The binder covered a patch of an actinomycete DUF6292 domain-containing protein where several strands and their neighbouring loops brought together hydrophobic, polar and charged side chains.

Target sequence: MPSRRPHPPLDAVWEYLAEVTGTLGVGLESCTVDQDSPVSAYVALDGEFRAHPGRDTALLWNEIHGWAAAIETHSGEDLIVVRYLGGNTIAPPAVQVAHFVKALRENADPPGRRTPPLLRPPDLAALLEGRPSAKARRPTR

The binder was a nanobody of 115 residues.

Starting sequence: QLQLVESGGGLVQAGGSMRLSCAASRNVDISYMGWHRQAPGKQRELVAKIVDDETDYADSVKGRFTISRDNTKNTVYLQMNSLKVEDTAVYYCAAFLSRRWRTYWGQGTQVTVSS

A model of the two together, with the target as the first chain:
Amino acid sequence: MPSRRPHPPLDAVWEYLAEVTGTLGVGLESCTVDQDSPVSAYVALDGEFRAHPGRDTALLWNEIHGWAAAIETHSGEDLIVVRYLGGNTIAPPAVQVAHFVKALRENADPPGRRTPPLLRPPDLAALLEGRPSAKARRPTR
Amino acid sequence: QLQLVESGGGLVQAGGSMRLSCAASRNVDISYMGWHRQAPGKQRELVAKIVDDETDYADSVKGRFTISRDNTKNTVYLQMNSLKVEDTAVYYCAAFLSRRWRTYWGQGTQVTVSS
């Protein structure tokens, strides 16, 4: 199993995820981060996407493609990506990610791309640099 | 399951060249392929990746290494020129399957650069 040791880029990823999950109303306990390349994350969601009733839903993120929305198969063993958020950054503002999720829940033909975007950040740490530390952020109810 | 098979490693003198190959057992949903390396006692690091036609390299290898892909053979190559002792590592091929959202790794091939 991959190691989850603290690392400057990985700390910045967790800080970004805390902002996104806080905006979505889910806790960090719903997240996992894989520090192997590509650096990636999984966020379990509640609720359903309009086009995929009855399926468990998740957000996925990695340093190459940015955010993607996925459903789980009925067996629960596999993920199927249904939309990529797109845009020009792997780390859009948390409100943009929340809007993406809301659109998926409300629309049978939501925004985003069906194919993985080509996002080429020059440096993951530099992209995320300058964010205030959120490591001790208290959850709100 | 996806299988990745690396070949081409071995012993080479500093200043020399070597080409690594990685063959994928299938070509379904592979959104990127790349090479990573791990020297003893160090963390595995990205060396080069190719996503569609776009390539990217670690700073330490820019200008010396070239990644390429044979679109007809599910195969990616790493051409390594001007090799340095610091390039000594186990080199791993990686492929990311976008639909499965998972990275698959090869078994690794040793590259040893002698002074």

All structures and binding effects described here came from computation, not measurement. Numbering is sequential along each chain and follows no antibody scheme.

In the starting model, binder W101 in CDR3 lay against target L60, W61, N62, A68 and V81. Binder Y32, F96 and T103 gathered around target P38, while CDR2 covered target I64, L118 and R120. Salt bridges joined binder R44, E54 and R100 to target D36, R120 and D78, respectively. Each candidate was made from the best design so far, the incumbent, and compared with it.

## Candidate 1: T55E

The T55E form of the binder was predicted to grip the target about as tightly as the starting design. In CDR2, T55 had made a backbone hydrogen bond to target R120. The glutamate found no lasting partner, but binder D56 gained a salt bridge to that arginine, perhaps offsetting the loss. The mutation was not kept.

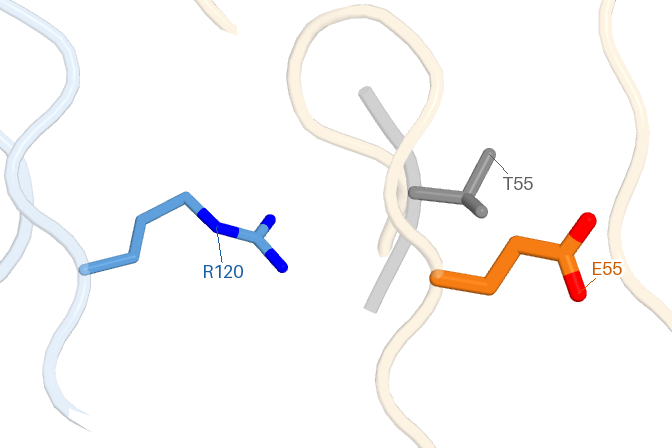
T55E beside target R120, with the old side chain in gray, the new one in orange and the target in blue. Here and below, any dashes link polar atoms that lie close in one sampled model; the text counts only contacts that most of the models share.

## Candidate 2: R100M

Predicted binding under R100M was essentially preserved. This CDR3 arginine gave up its salt bridge to target D78, and the methionine only grazed target L79. The bridge therefore seemed to contribute little, as is common for ion pairs exposed to water. The incumbent stayed.

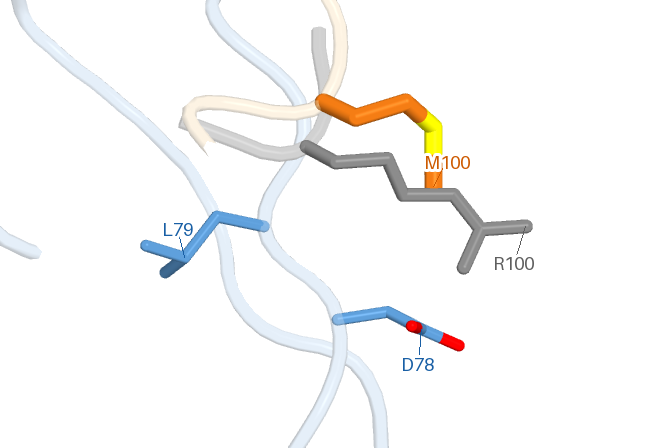
R100M with target D78 and L79.

## Candidate 3: W101V

For the W101V variant, binding was expected to be far weaker than the incumbent's. The tryptophan had spanned the target strands from L60 and W61 to V81, and valine left the model without a reliable pose. A small branched side chain probably could not cover that surface, and W101 was retained.

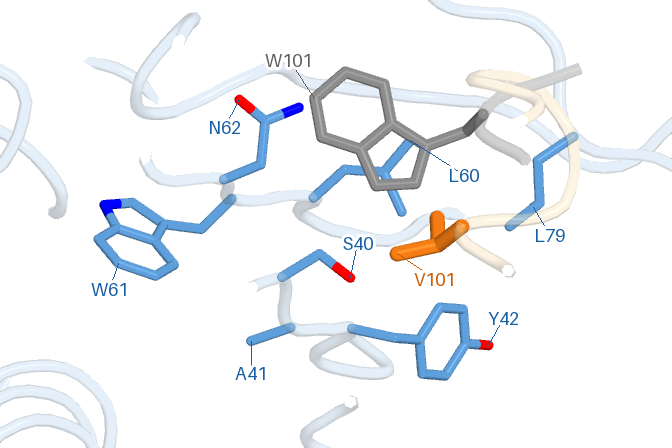
W101V among target S40, A41, Y42, L60, W61, N62 and L79.

## Candidate 4: Y32K

The Y32K form was predicted to hold the target less tightly and was set aside. The CDR1 tyrosine had rested on target P38 and I64, whereas the lysine's placement was uncertain. Those nonpolar partners plausibly suited a flat ring better than a flexible, charged chain.

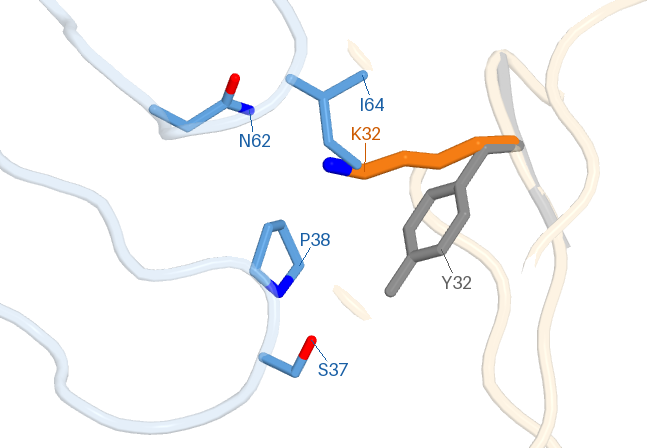
Y32K, laid onto the earlier design's pose, with target S37, P38, N62 and I64.

## Candidate 5: W101F

Modelled binding under W101F was impaired, so the incumbent stood. No dependable pose showed whether phenylalanine kept any of the tryptophan's contacts around target W61 and V81. The loss was milder than with valine, suggesting that a smaller aromatic ring could do part of the indole's job.

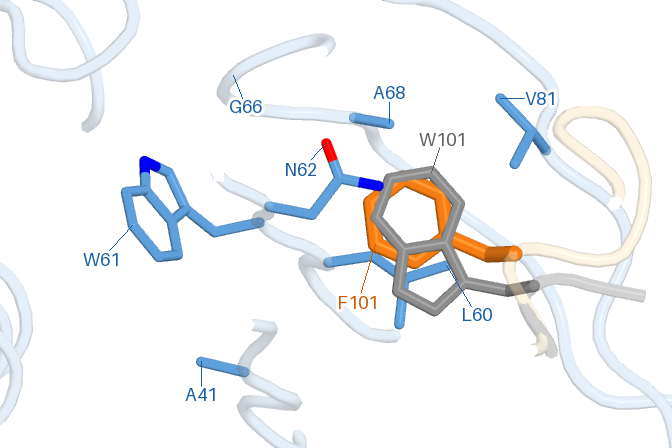
W101F with nearby target residues, including L60, W61, N62, A68 and V81.

## Candidate 6: S98P

For S98P, binding was expected to be stronger than the incumbent's, and the mutation was carried forward. The CDR3 serine had only brushed target V81 and Y84. Proline settled against target H65 and P116 and made a backbone hydrogen bond to target Y84, while binder R100 lost its bridge to target D78. The ring added nonpolar surface and may also have held the loop in a shape suited to binding.

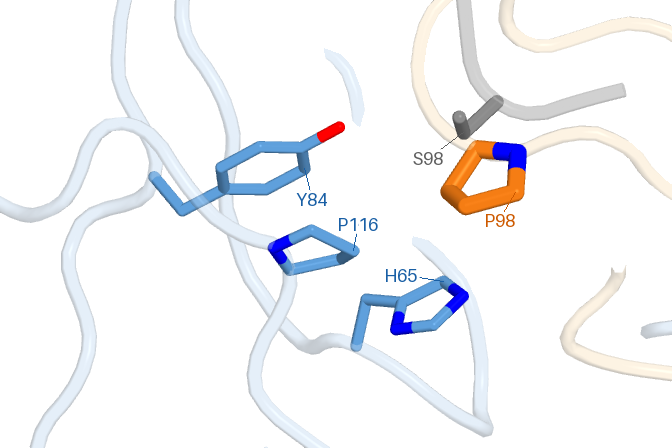
S98P with target H65, Y84 and P116.

## Candidate 7: V51M+R99W

The V51M+R99W form was predicted to grip far less tightly, and neither mutation was kept. V51 in CDR2 had touched target I64 and R120, while R99 in CDR3 had shared a backbone hydrogen bond with target V81. The variant could not be placed reliably. Either larger side chain might have disturbed the fit, and their effects could not be separated.

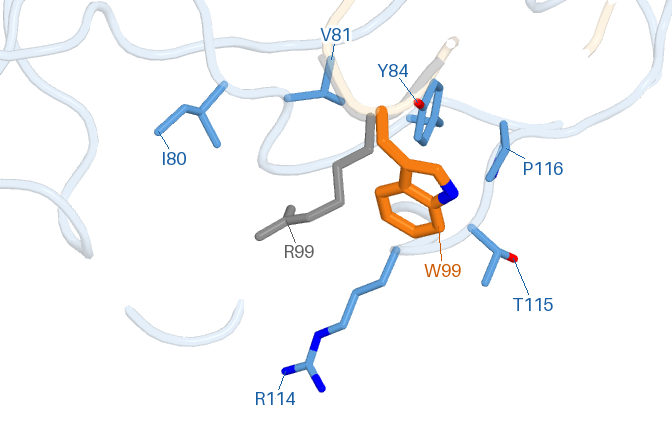
The R99W mutation of this pair, with target I80, V81, Y84, R114, T115 and P116.

## Candidate 8: F96T

Computed binding under F96T was severely impaired, and F96 stayed. This CDR3 ring had lain against target P38 and H65; with threonine, no trustworthy arrangement emerged. A short polar side chain presumably lacked the reach and flat face to meet those two rings.

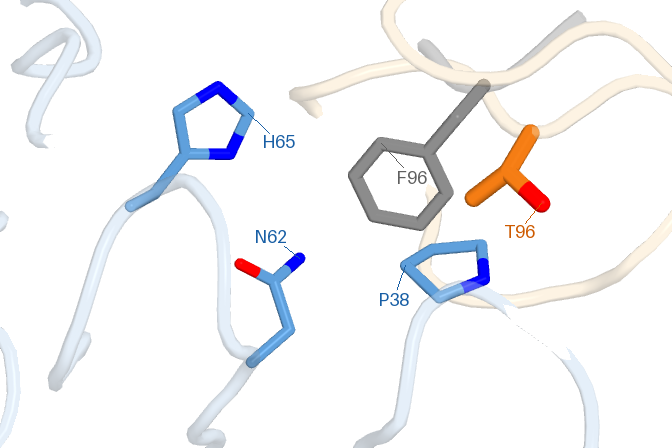
F96T with target P38, N62 and H65.

## Candidate 9: R102K

For R102K, expected binding was on par with that of the incumbent, which remained in place. R102 in CDR3 had formed a salt bridge with target D78, but lysine made no persistent contact. Binder K49 also came close to the similarly charged target R120. Once again, a bridge to target D78 appeared dispensable.

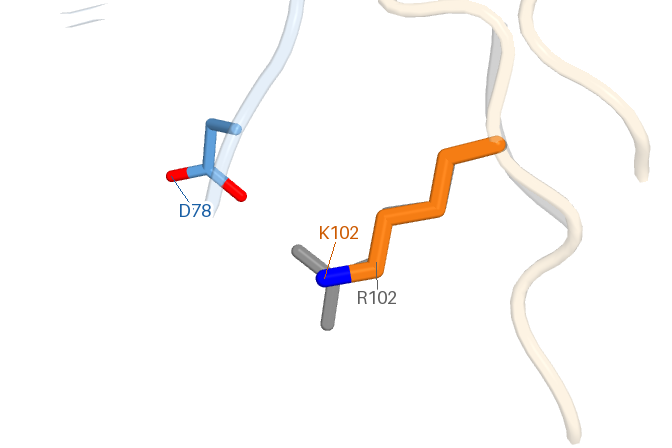
R102K beside target D78.

## Candidate 10: V51Q

The V51Q form was predicted to hold the target much less tightly and was dropped. Valine had fitted against target I64 and R120, whereas glutamine gave no credible pose. The site probably favored a compact nonpolar residue, which would also fit the earlier loss with V51M+R99W without proving its cause.

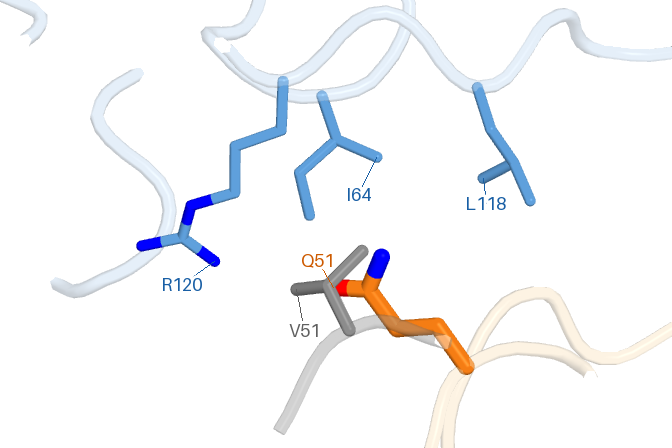
V51Q with target I64, L118 and R120.

## Candidate 11: L97N

Predicted binding under L97N was greatly impaired, so leucine was retained. This CDR3 residue had no stable contact with the target, and the variant's pose was uncertain, so contacts did not explain the result. Leucine may have supported the loop from within the binder.

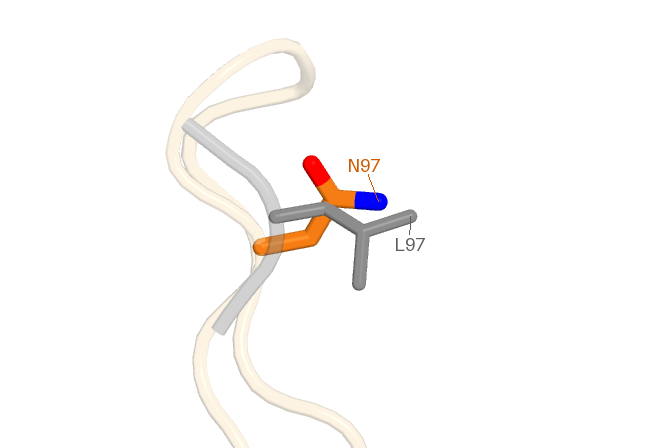
L97N, with no target residue near enough to be drawn.

## Candidate 12: W101Y

For W101Y, binding was expected to be weaker than the incumbent's, and the mutation was discarded. The tryptophan by then touched target H65 as well as its original partners. Tyrosine, like phenylalanine, could not be positioned with confidence, and its hydroxyl apparently did not make up for the smaller ring system.

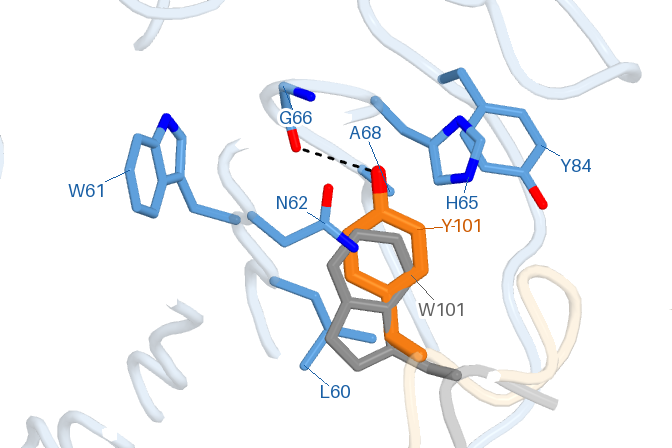
W101Y among target L60, W61, N62, H65, G66, A68 and Y84.

## Candidate 13: F96Q+R99V

The F96Q+R99V form was predicted to grip far less tightly and was not kept. No reliable pose showed what became of the packing of binder F96 on target P38 and H65, or of the backbone bond from binder R99 to target V81. The F96T result made the missing ring a plausible cause, though valine's share remained unknown.

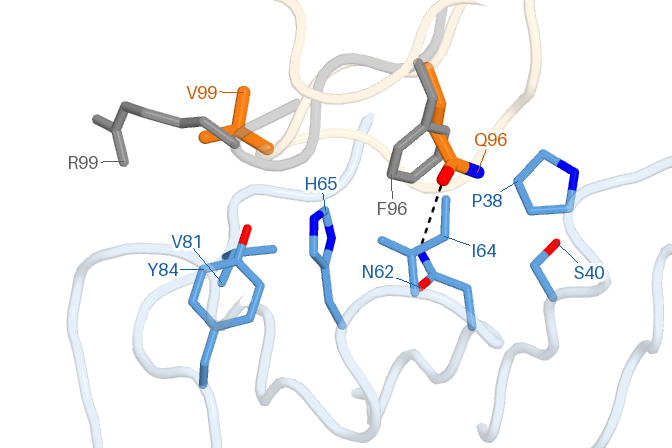
F96Q+R99V with surrounding target residues, including P38, H65, V81 and Y84.

## Candidate 14: D29I+R100I

Modelled binding under D29I+R100I was improved, and both mutations joined S98P in the incumbent. In CDR1, D29 had skimmed target P116, while I29 had no steady partner. In CDR3, R100 had lightly touched target D78 and L79, and I100 kept only the light contact with L79. Binder K49 also drew near target R120, a like charge. These contacts did not explain the gain, and neither mutation could be credited alone.

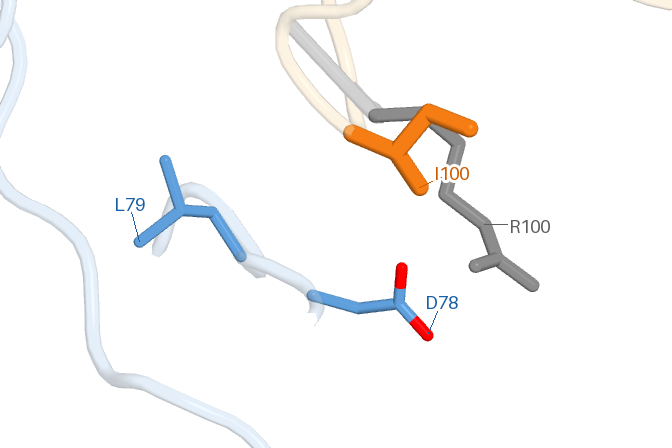
The R100I mutation of this pair, with target D78 and L79.

## Candidate 15: Y32R

For Y32R, binding was expected to be far weaker than the incumbent's, so tyrosine stayed. Its ring had covered target P38 and I64, and arginine yielded no convincing pose. Together with Y32K, this suggested that a long, positively charged side chain was a poor match for that nonpolar patch.

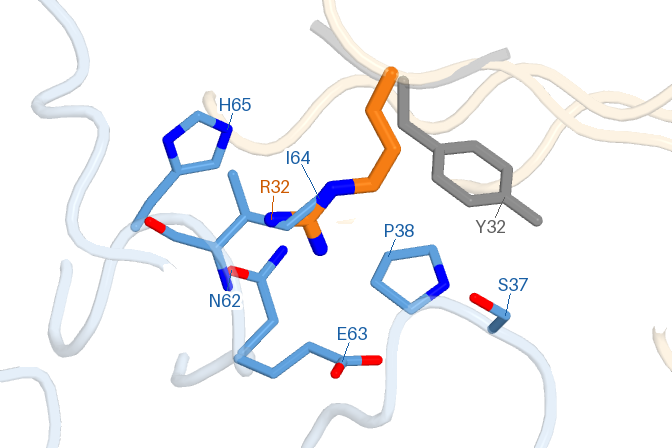
Y32R, laid onto the earlier design's pose, with target S37, P38 and N62 through H65.

## Candidate 16: R99Y

The R99Y form was predicted to grip the target more tightly and became the incumbent. Tyrosine kept the backbone hydrogen bond to target V81 and added packing against target T115 and P116. Binder W101 gained target L79 and Y84, and binder E54 settled against target R120, while binder P98 and W101 both left target H65. Aromatic rings pair well with proline, so the new packing probably helped, along with these wider adjustments.

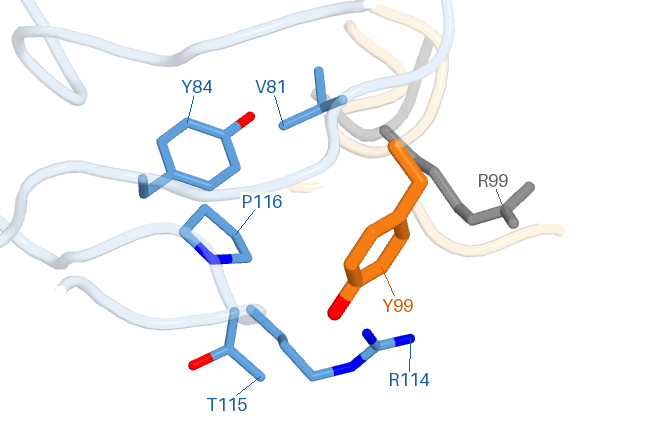
R99Y with target V81, Y84, R114, T115 and P116.

## Candidate 17: Y99N

Computed binding under Y99N was impaired, and tyrosine was retained. Asparagine preserved the backbone bond to target V81 but lost the packing on target T115 and P116. Binder W101 withdrew from target L79 and Y84 and, with binder P98, returned to target H65. A new salt bridge between binder K49 and target E63 evidently did not compensate. This reversal supported a role for the tyrosine ring beyond the backbone bond.

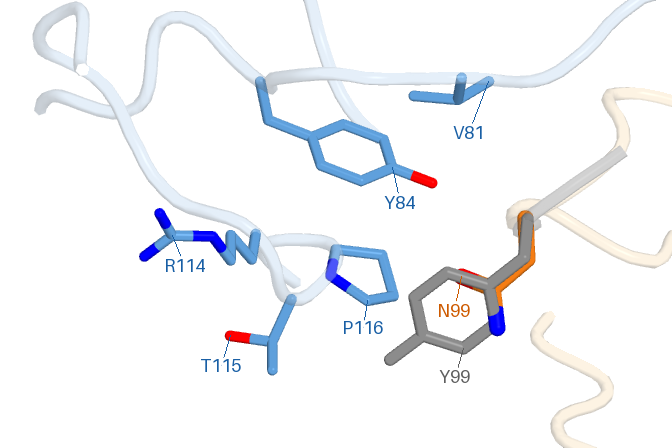
Y99N with target V81, Y84, R114, T115 and P116.

## The resulting design

The best design was candidate 16, carrying D29I+S98P+R99Y+R100I. It was predicted to bind far better than the starting design, with moderate confidence in its modelled interface.

Final sequence: QLQLVESGGGLVQAGGSMRLSCAASRNVIISYMGWHRQAPGKQRELVAKIVDDETDYADSVKGRFTISRDNTKNTVYLQMNSLKVEDTAVYYCAAFLPYIWRTYWGQGTQVTVSS

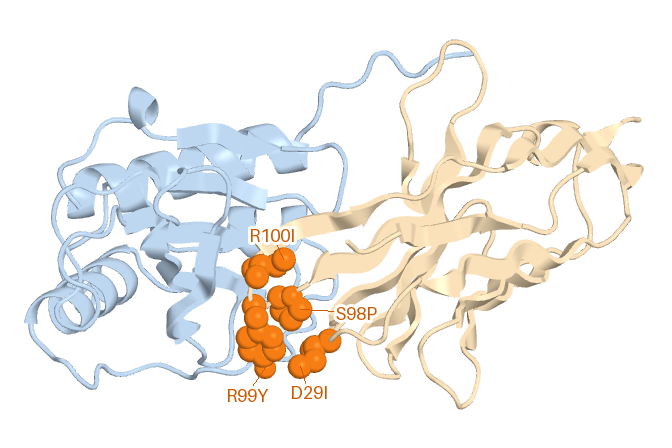
The final complex, with the target in pale blue, the binder in pale orange and the side chains that differ from the start as orange spheres.

The predictions favored a binder built on aromatic and nonpolar packing. They preferred tryptophan at binder position 101 across the target strands, tyrosine at 32 against target P38 and I64, phenylalanine at 96 beside target H65, and compact valine at 51 against target I64. Proline at binder position 98 and tyrosine at 99 extended the interface onto the loop around target P116, with backbone hydrogen bonds to target Y84 and V81. Binder L97 was favored despite lacking steady contact, and the isoleucines at 29 and 100 were supported only as a pair.

Salt bridges to target D78 made little predicted difference. In the binder, the predictions argued against smaller side chains at 101, positive charge at 32, and small or flexible polar replacements at 51, 96, 97 and 99.